Q: How can a nanobody grip a site that combines an exposed strand edge, hydrophobic side chains and scattered charges? The target is the PDZ domain of the probable periplasmic serine endoprotease DegP-like from Buchnera aphidicola subsp. Schizaphis graminum.

Target: KNSVSLGDIYTGIEGADLSDCSLNGQKGVKIENIKLNTQASKIGFKKDDIIVEVNQKVINNLNDLKNILDSKPNILVFSVKRG

Starting nanobody: QVQLVESGGGMVQPGGSLRLSCAASGFTFSKYMMSWVRRAPGKGPEWVSVISMKGDVTSYADSVEGRFTISRDNAKNTLYLQMNSLKPEDTALYYCARLKMIGKIALYYYWGQGTQVTVSS

Backbone model:
Amino acid sequence: KNSVSLGDIYTGIEGADLSDCSLNGQKGVKIENIKLNTQASKIGFKKDDIIVEVNQKVINNLNDLKNILDSKPNILVFSVKRG
Amino acid sequence: QVQLVESGGGMVQPGGSLRLSCAASGFTFSKYMMSWVRRAPGKGPEWVSVISMKGDVTSYADSVEGRFTISRDNAKNTLYLQMNSLKPEDTALYYCARLKMIGKIALYYYWGQGTQVTVSS
């Protein structure tokens, strides 16, 4: 199982389980599950969303996402493929 | 079912103009901020412009300010990007995105295939 809780890598946004994704040529971080009444749910993440960029940097996998979030940026800009 | 369909791209010479359109369906268009984002080959993504729900507040990347104009028609569920004085560095695949902001977090949601803009002599 290669799912990681978003709250474990960024405590400001909890409630999503994440995994690496390479589907139909789209690399990124897939949202596997969203818990209701959490920050992740409130900001609008949904199951099967694919995070493809954060703060104008391409996200190919969880390590890329963790590296950006570890820098503790003041503003987070997610690019999400949905549907 | 939500759709965003980009159109209006093409080939133009430097100094030319294009108007991009993004047809939205499957959601209440007027309740969302919208954005244009471009992706050039071999480069990371670059946000281009953002427009408020009512269209009264806009913002642009430094590289396009003064040349591009974002607008929306909420009655027609359509987002636009007027691109003037085009340069070769504007060559990219252009996407419209639905934007959600809460505090210091912004989410750009994409559904479309984008529209290709190619600026070359």
């Amino acid at each position: 199982k290669n799912s990681v809780s978003l709250g474990d890598i960024y405590t400001g946004i909890e409630g999503a389980d994440l995994s690496d994704c390479s589907l139909n040529g789209q690399k990124g971080v897939k949202i596997e599950n969203i818990k209701l009444n959490t920050q992740a749910s409130k900001i609008g993440f949904k199951k099967d969303d694919i995070i493809v960029e954060v703060n104008q940097k391409v996200i190919n996998n969880l390590n890329d996402l963790k590296n950006i979030l570890d820098s503790k940026p003041n503003i987070l800009v997610f690019s999400v493929k949905r549907g | 079912q939500v759709q965003l369909v980009e159109s209006g791209g093409g080939m133009v010479q430097p100094g030319g103009s294009l108007r991009l359109s993004c047809a939205a369906s499957g959601f209440t268009f007027s309740k969302y901020m919208m954005s244009w984002v471009r992706r050039a080959p071999g480069k990371g993504p670059e946000w281009v412009s953002v427009i408020s729900m009512k269209g009264d507040v806009t913002s642009y990347a430094d590289s396009v300010e003064g040349r591009f104009t974002i607008s929306r028609d909420n009655a027609k569920n359509t987002l636009y990007l007027q691109m003037n004085s085009l340069k070769p560095e504007d060559t990219a695949l252009y996407y419209c995105a639905r934007l959600k902001m809460i505090g210091k977090i912004a989410l750009y949601y994409y559904w479309g295939q984008g529209t290709q803009v190619t600026v070359s002599s």

A: It has to satisfy backbone hydrogen bonds while fitting the side chains around them. Here the binder's CDR3 loop pairs with the target strand from Leu76 to Val80. Numbering is sequential along each chain, not an antibody scheme. None of these binders has been made or assayed; structures and binding effects alike are predictions.

Q: Binder Ala106 touches target Val77 and shares backbone hydrogen bonds with Leu76 and Phe78. Would Ala106→Tyr give me a better binder?

A: Yes, a far better one is predicted, and it becomes the working design. Tyrosine keeps those contacts and also reaches target Ile75, probably covering hydrophobic surface that a methyl group leaves exposed.

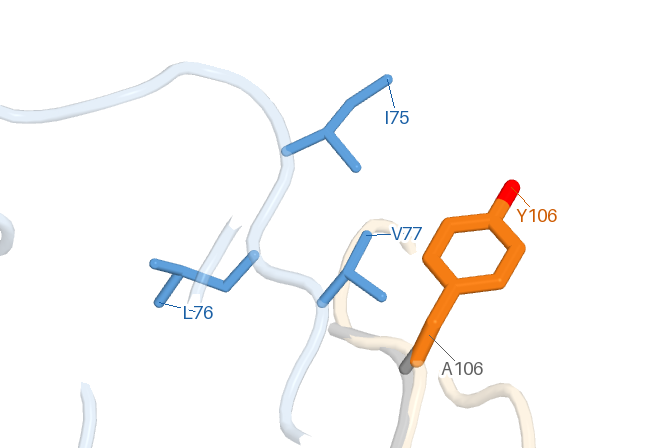
Ala106→Tyr, with the old side chain gray, the new one orange, and target Ile75, Leu76 and Val77 blue. Throughout, dashed lines are the polar contacts of just the one model drawn; the discussion ignores those that don't recur across predictions.

Q: What would you expect Lys104→Asn to do to binding?

A: The lysine lies against target Asn74 and Ile75, hydrogen-bonds to Asn74 and pairs with the Leu76 backbone. The expected effect is about nil, so Lys104 stays. Asparagine bonds to the Asn74 backbone and keeps the other contacts, apparently an even trade.

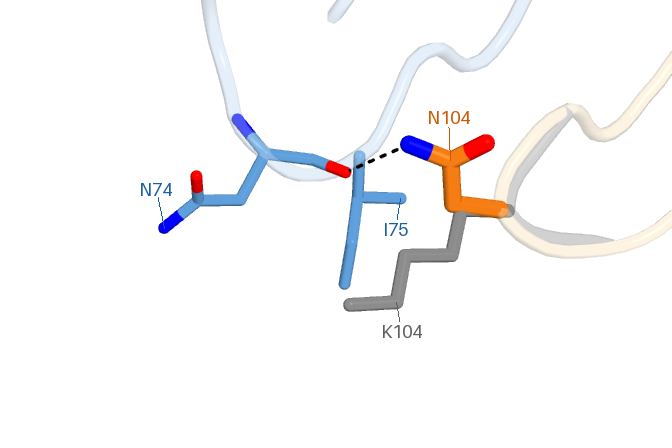
Lys104→Asn beside target Asn74 and Ile75.

Q: How does Tyr109→Asp compare with the working design?

A: The tyrosine hydrogen-bonds to the backbone of target Gly44 and rests on Val80 and Arg82. This candidate is predicted to outperform the working design and replaces it. Aspartate forms a salt bridge with Arg82, which seems to outweigh losing the ring's contacts and a backbone bond between binder Tyr110 and target Val80. Other loop contacts shift too, with binder Ile102 gaining target Lys42.

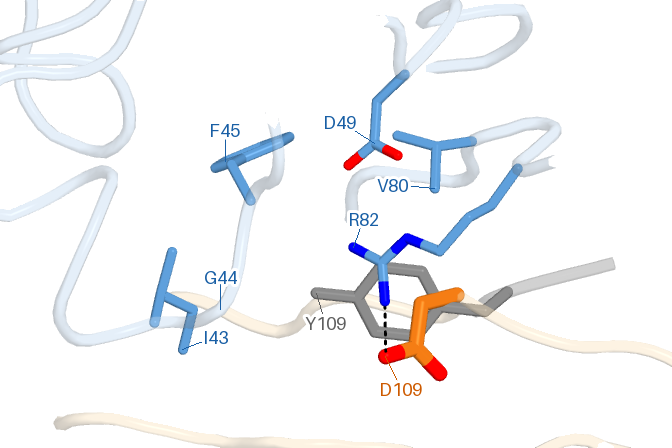
Tyr109→Asp near target Gly44, Val80 and Arg82.

Q: Binder Ile105 nestles among target Thr11, Gly12, Ile43 and Phe78. Would ordering Ile105→Met get me a better binder?

A: No, the prediction is a worse one. Methionine keeps target Ile43 and gains Ile13 but loses the other three. A flexible, unbranched chain may fill this space less snugly.

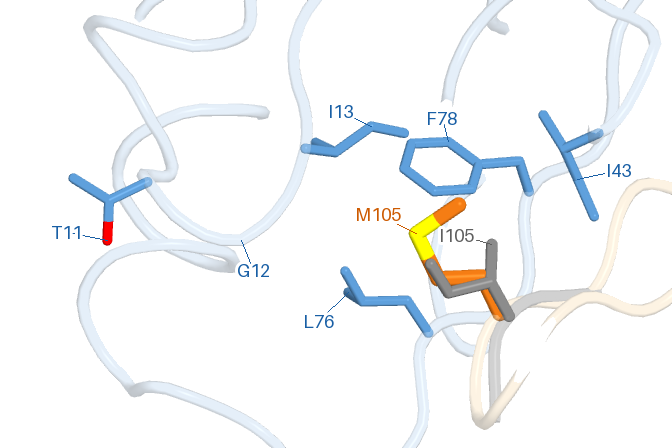
Ile105→Met among target Thr11, Gly12, Ile13, Ile43 and Phe78.

Q: Binder Arg98 sits close to target Arg82, another positive charge. What should Arg98→Trp do to binding strength?

A: It is expected to weaken it greatly. No reliable bound arrangement emerges, so contacts cannot explain why. Perhaps the bulky ring disturbs the base of CDR3.

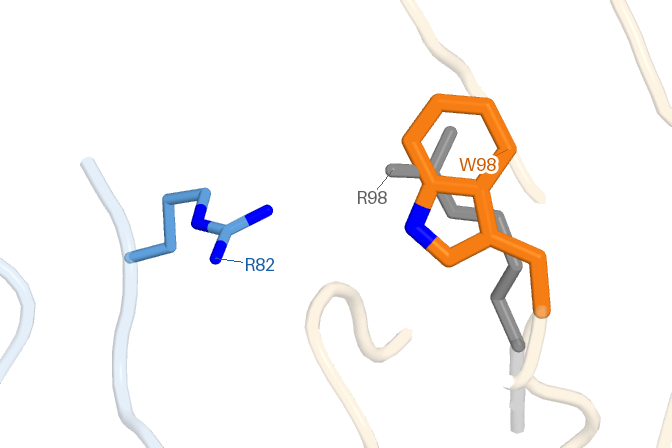
Arg98→Trp beside target Arg82.

Q: How do you rate Lys100→Asp, where the lysine leans on target Ile43?

A: It is predicted to underperform the working design. Aspartate only grazes Ile43, probably because it lacks lysine's long hydrocarbon stem, though the reversed charge could also matter.

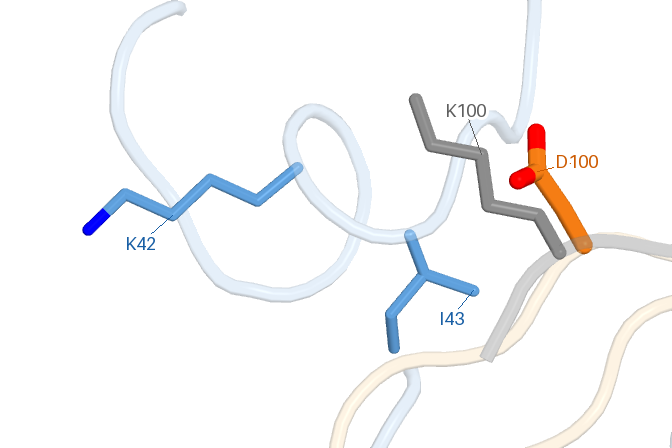
Lys100→Asp near target Lys42 and Ile43.

Q: Would Leu107→Tyr improve on what I have now?

A: The leucine is surrounded by target Ile43, Gly44, Phe45, Phe78 and Val80. Replacing it gives a far worse binder in the prediction, with no dependable placement on the target. This hydrophobic pocket plausibly has no room for a larger ring with a polar tip.

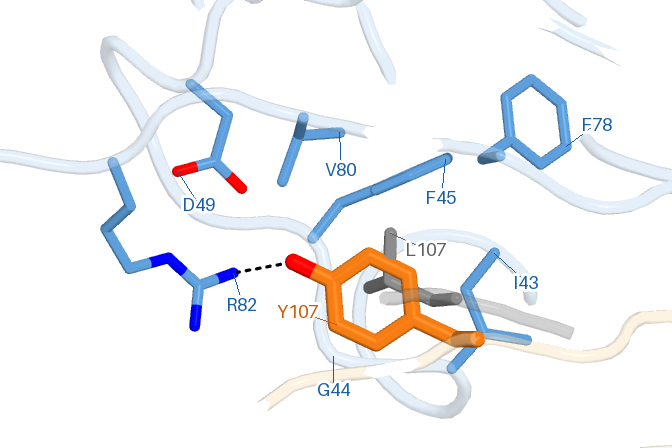
Leu107→Tyr among target Ile43, Phe45, Phe78 and Val80.

Q: What effect, if any, do you expect from Ile105→Trp?

A: Isoleucine still contacts target Thr11, Gly12, Ile43 and Phe78, and the mutation sharply weakens predicted binding. The complex is too uncertain to read contacts from, but crowding by the indole is a reasonable guess.

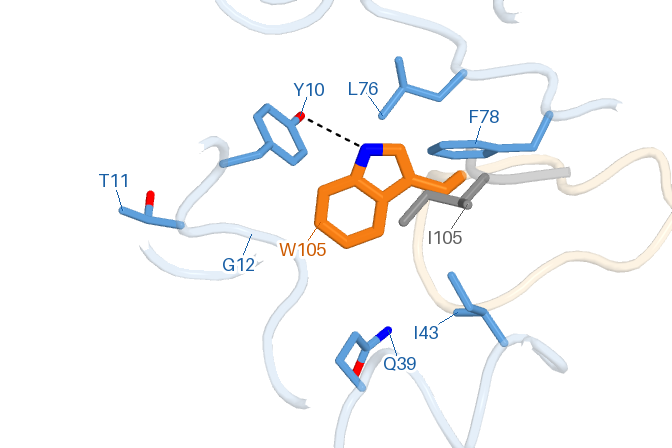
Ile105→Trp with target Thr11, Gly12, Ile43 and Phe78.

Q: Binder Tyr108 covers target Val77 and Ser79 while its backbone pairs with Phe78 and Val80. How does Tyr108→Met measure up?

A: It is computed to fall short of the working design. The backbone bonds and Ser79 contact survive, but Val77 is lost, suggesting that the ring adds useful packing to the strand pairing.

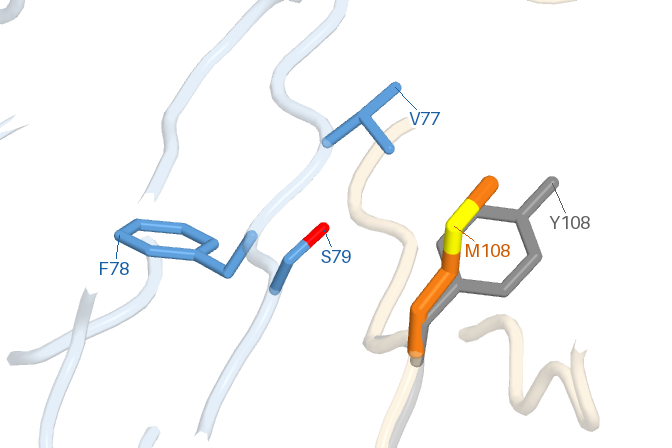
Tyr108→Met beside target Val77, Phe78 and Ser79.

Q: Would Arg98→Lys together with Ile105→Tyr make a better binder? The arginine neighbors target Arg82, and the isoleucine occupies the patch by target Ile43 and Phe78.

A: No, a much worse one is predicted, without a trustworthy binding geometry. A poor fit at 105 would agree with the other replacements there, but this candidate cannot separate the two mutations.

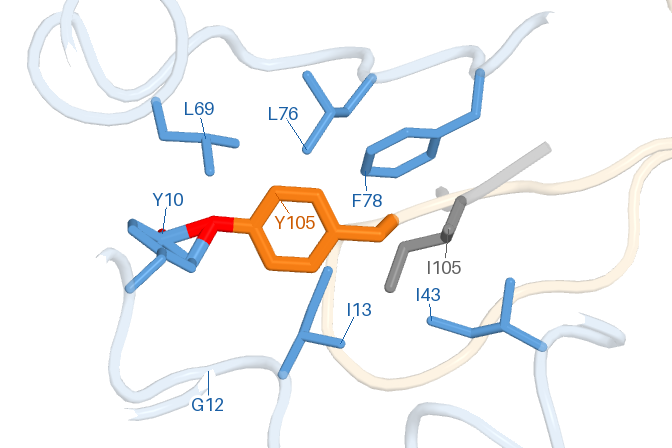
Ile105→Tyr near target Gly12, Ile13, Ile43 and Phe78.

Q: What would Ile102→Phe plus Tyr108→Lys do to binding?

A: Binder Ile102 touches target Lys42 and Ile43, while Tyr108 lies across target Val77 and Ser79. The pair is expected to weaken binding. Phenylalanine adds target Gln39, whereas lysine keeps the backbone bonds but loses Val77. That loss echoes methionine at 108 and may contribute, although neither mutation is isolated and neighboring contacts also shift.

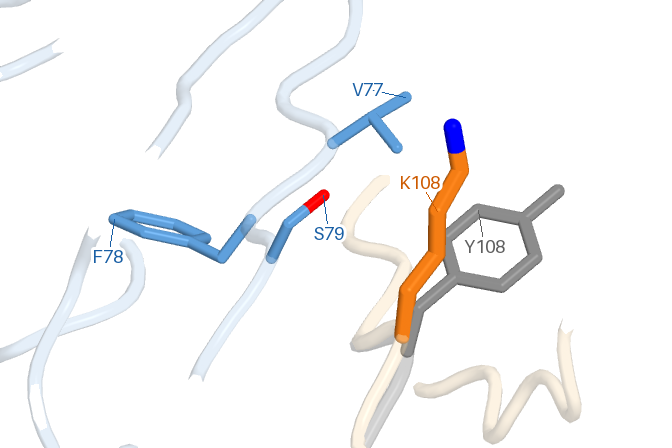
Tyr108→Lys beside target Val77, Phe78 and Ser79.

Q: How does Lys104→Tyr fare, given the lysine's contacts with target Asn74, Ile75 and the Leu76 backbone?

A: It is predicted to trail the working design. Tyrosine gains packing against target Tyr10 and Leu76, and exchanges the Asn74 hydrogen bond for one to Tyr10. The contacts offer no clear explanation, though the bond to Asn74, which lysine and asparagine both make, may matter.

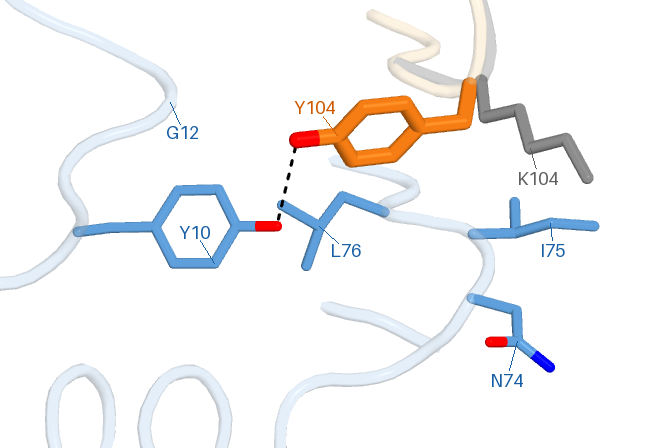
Lys104→Tyr with target Tyr10, Asn74, Ile75 and Leu76.

Q: Binder Val57, in CDR2, has no lasting target contact, and Lys100 rests on target Ile43. Would ordering Val57→Lys with Lys100→Arg give me a better binder?

A: Yes, the prediction is better, and both mutations enter the working design. Arg100 hydrogen-bonds to the backbone of target Lys42 in place of the Ile43 packing, while Lys57 finds no steady partner. Arginine suits a backbone carbonyl, making that bond a plausible cause, but neither mutation can be credited alone.

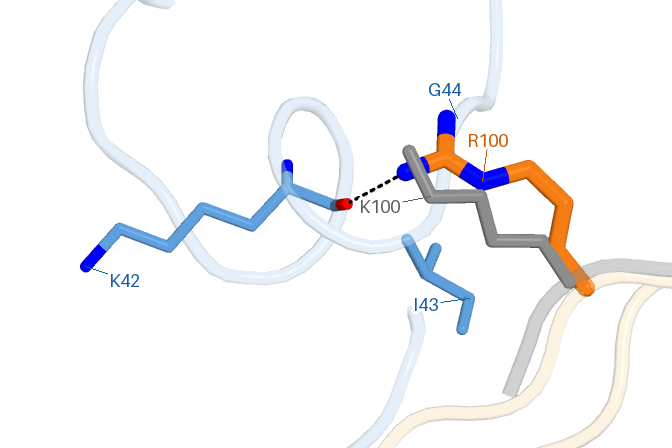
Lys100→Arg near target Lys42, Ile43 and Gly44.

Q: On this background, what do you expect from Lys104→Asn?

A: Lysine still engages target Asn74, Ile75 and Leu76. Predicted binding hardly changes, so it stays. Asparagine loses the packing against Asn74 but bonds to its backbone and keeps the rest, which apparently suffices.

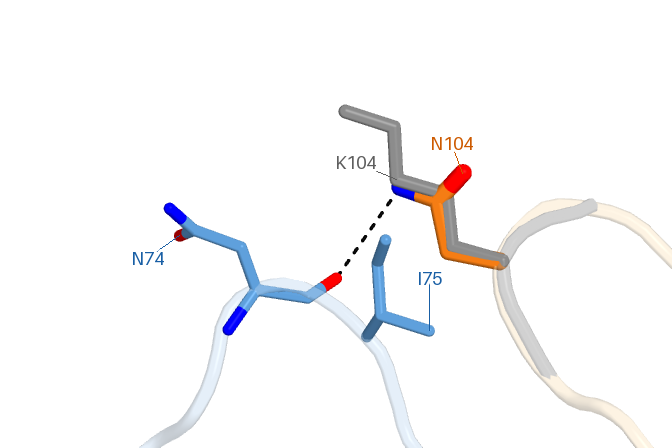
Lys104→Asn next to target Asn74 and Ile75.

Q: Binder Met101 just brushes target Ile43. How does Met101→Gln compare?

A: It is predicted to match the working design, which keeps methionine. Glutamine makes no consistent target contact, and binder Ile105 shifts from target Thr11 and Gly12 to Ile13. Position 101 probably contributes little directly.

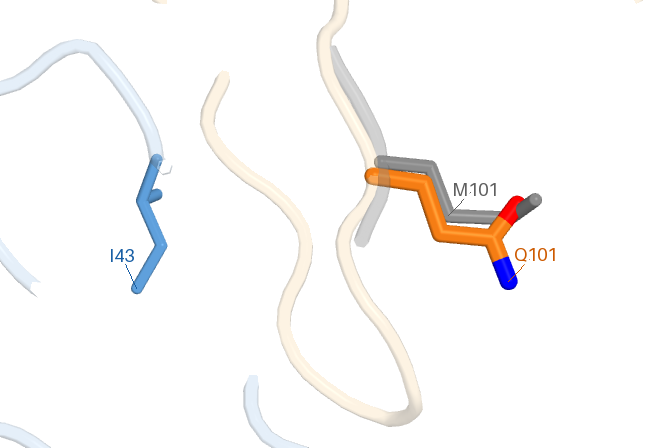
Met101→Gln near target Ile43.

Q: Would Ile105→Trp give a better binder in the current working design, where isoleucine meets target Thr11, Gly12, Ile43 and Phe78?

A: No, a worse one is predicted. This time tryptophan settles against target Tyr10, Gly12, Ile13, Ile43 and Leu76. Like methionine, it loses Phe78, suggesting that isoleucine's particular fit matters more than a wider reach.

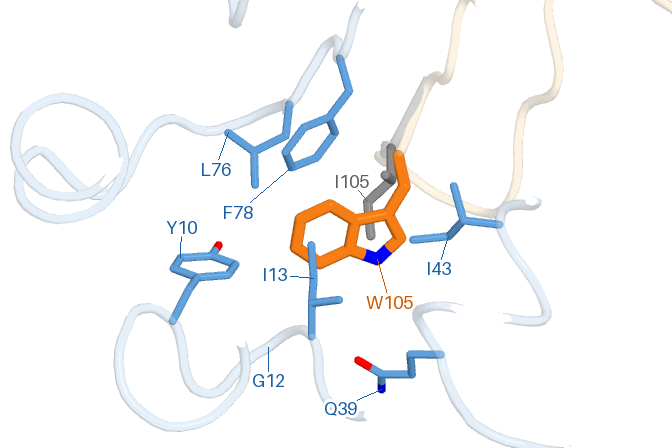
Ile105→Trp among target Tyr10, Gly12, Ile13, Ile43, Leu76 and Phe78.

Q: Which candidate is best overall?

A: The one carrying Val57→Lys, Lys100→Arg, Ala106→Tyr and Tyr109→Asp. It is predicted to bind far better than the start, with a confidently modelled interface.

Its sequence: QVQLVESGGGMVQPGGSLRLSCAASGFTFSKYMMSWVRRAPGKGPEWVSVISMKGDKTSYADSVEGRFTISRDNAKNTLYLQMNSLKPEDTALYYCARLRMIGKIYLYDYWGQGTQVTVSS

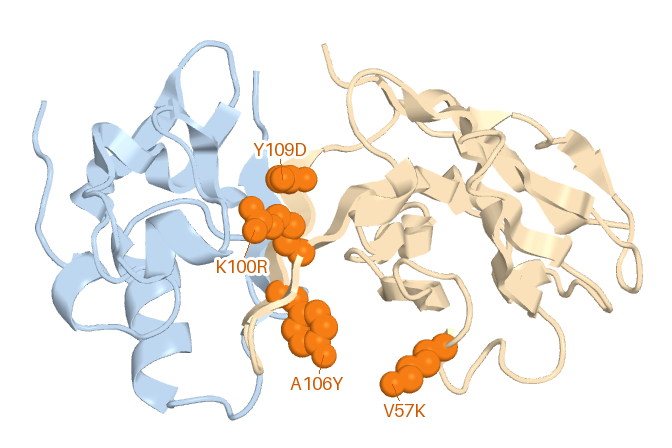
The whole final complex, with the target pale blue, the binder pale orange and side chains that differ from the start as orange spheres.

Q: What does this target want from a binder?

A: The predictions favor a CDR3 whose backbone at 104, 106 and 108 pairs with target Leu76, Phe78 and Val80. Side chains alternate along that stretch: tyrosines at 106 and 108 cover target Ile75, Val77 and Ser79, while compact, branched Ile105 and Leu107 fit against target Ile43 and Phe78.

Around this core, they favor aspartate at binder 109 to pair with target Arg82, lysine or asparagine at 104 to bond with target Asn74, and arginine at 100, at least alongside binder Lys57. The framework's Arg39 keeps a salt bridge to target Glu53, though no candidate probes its value.

They disfavor large rings at binder 105 and 107, methionine at 105 or 108, tyrosine at 104 and aspartate at 100. They also favor keeping binder Arg98 over tryptophan, despite the like charge nearby.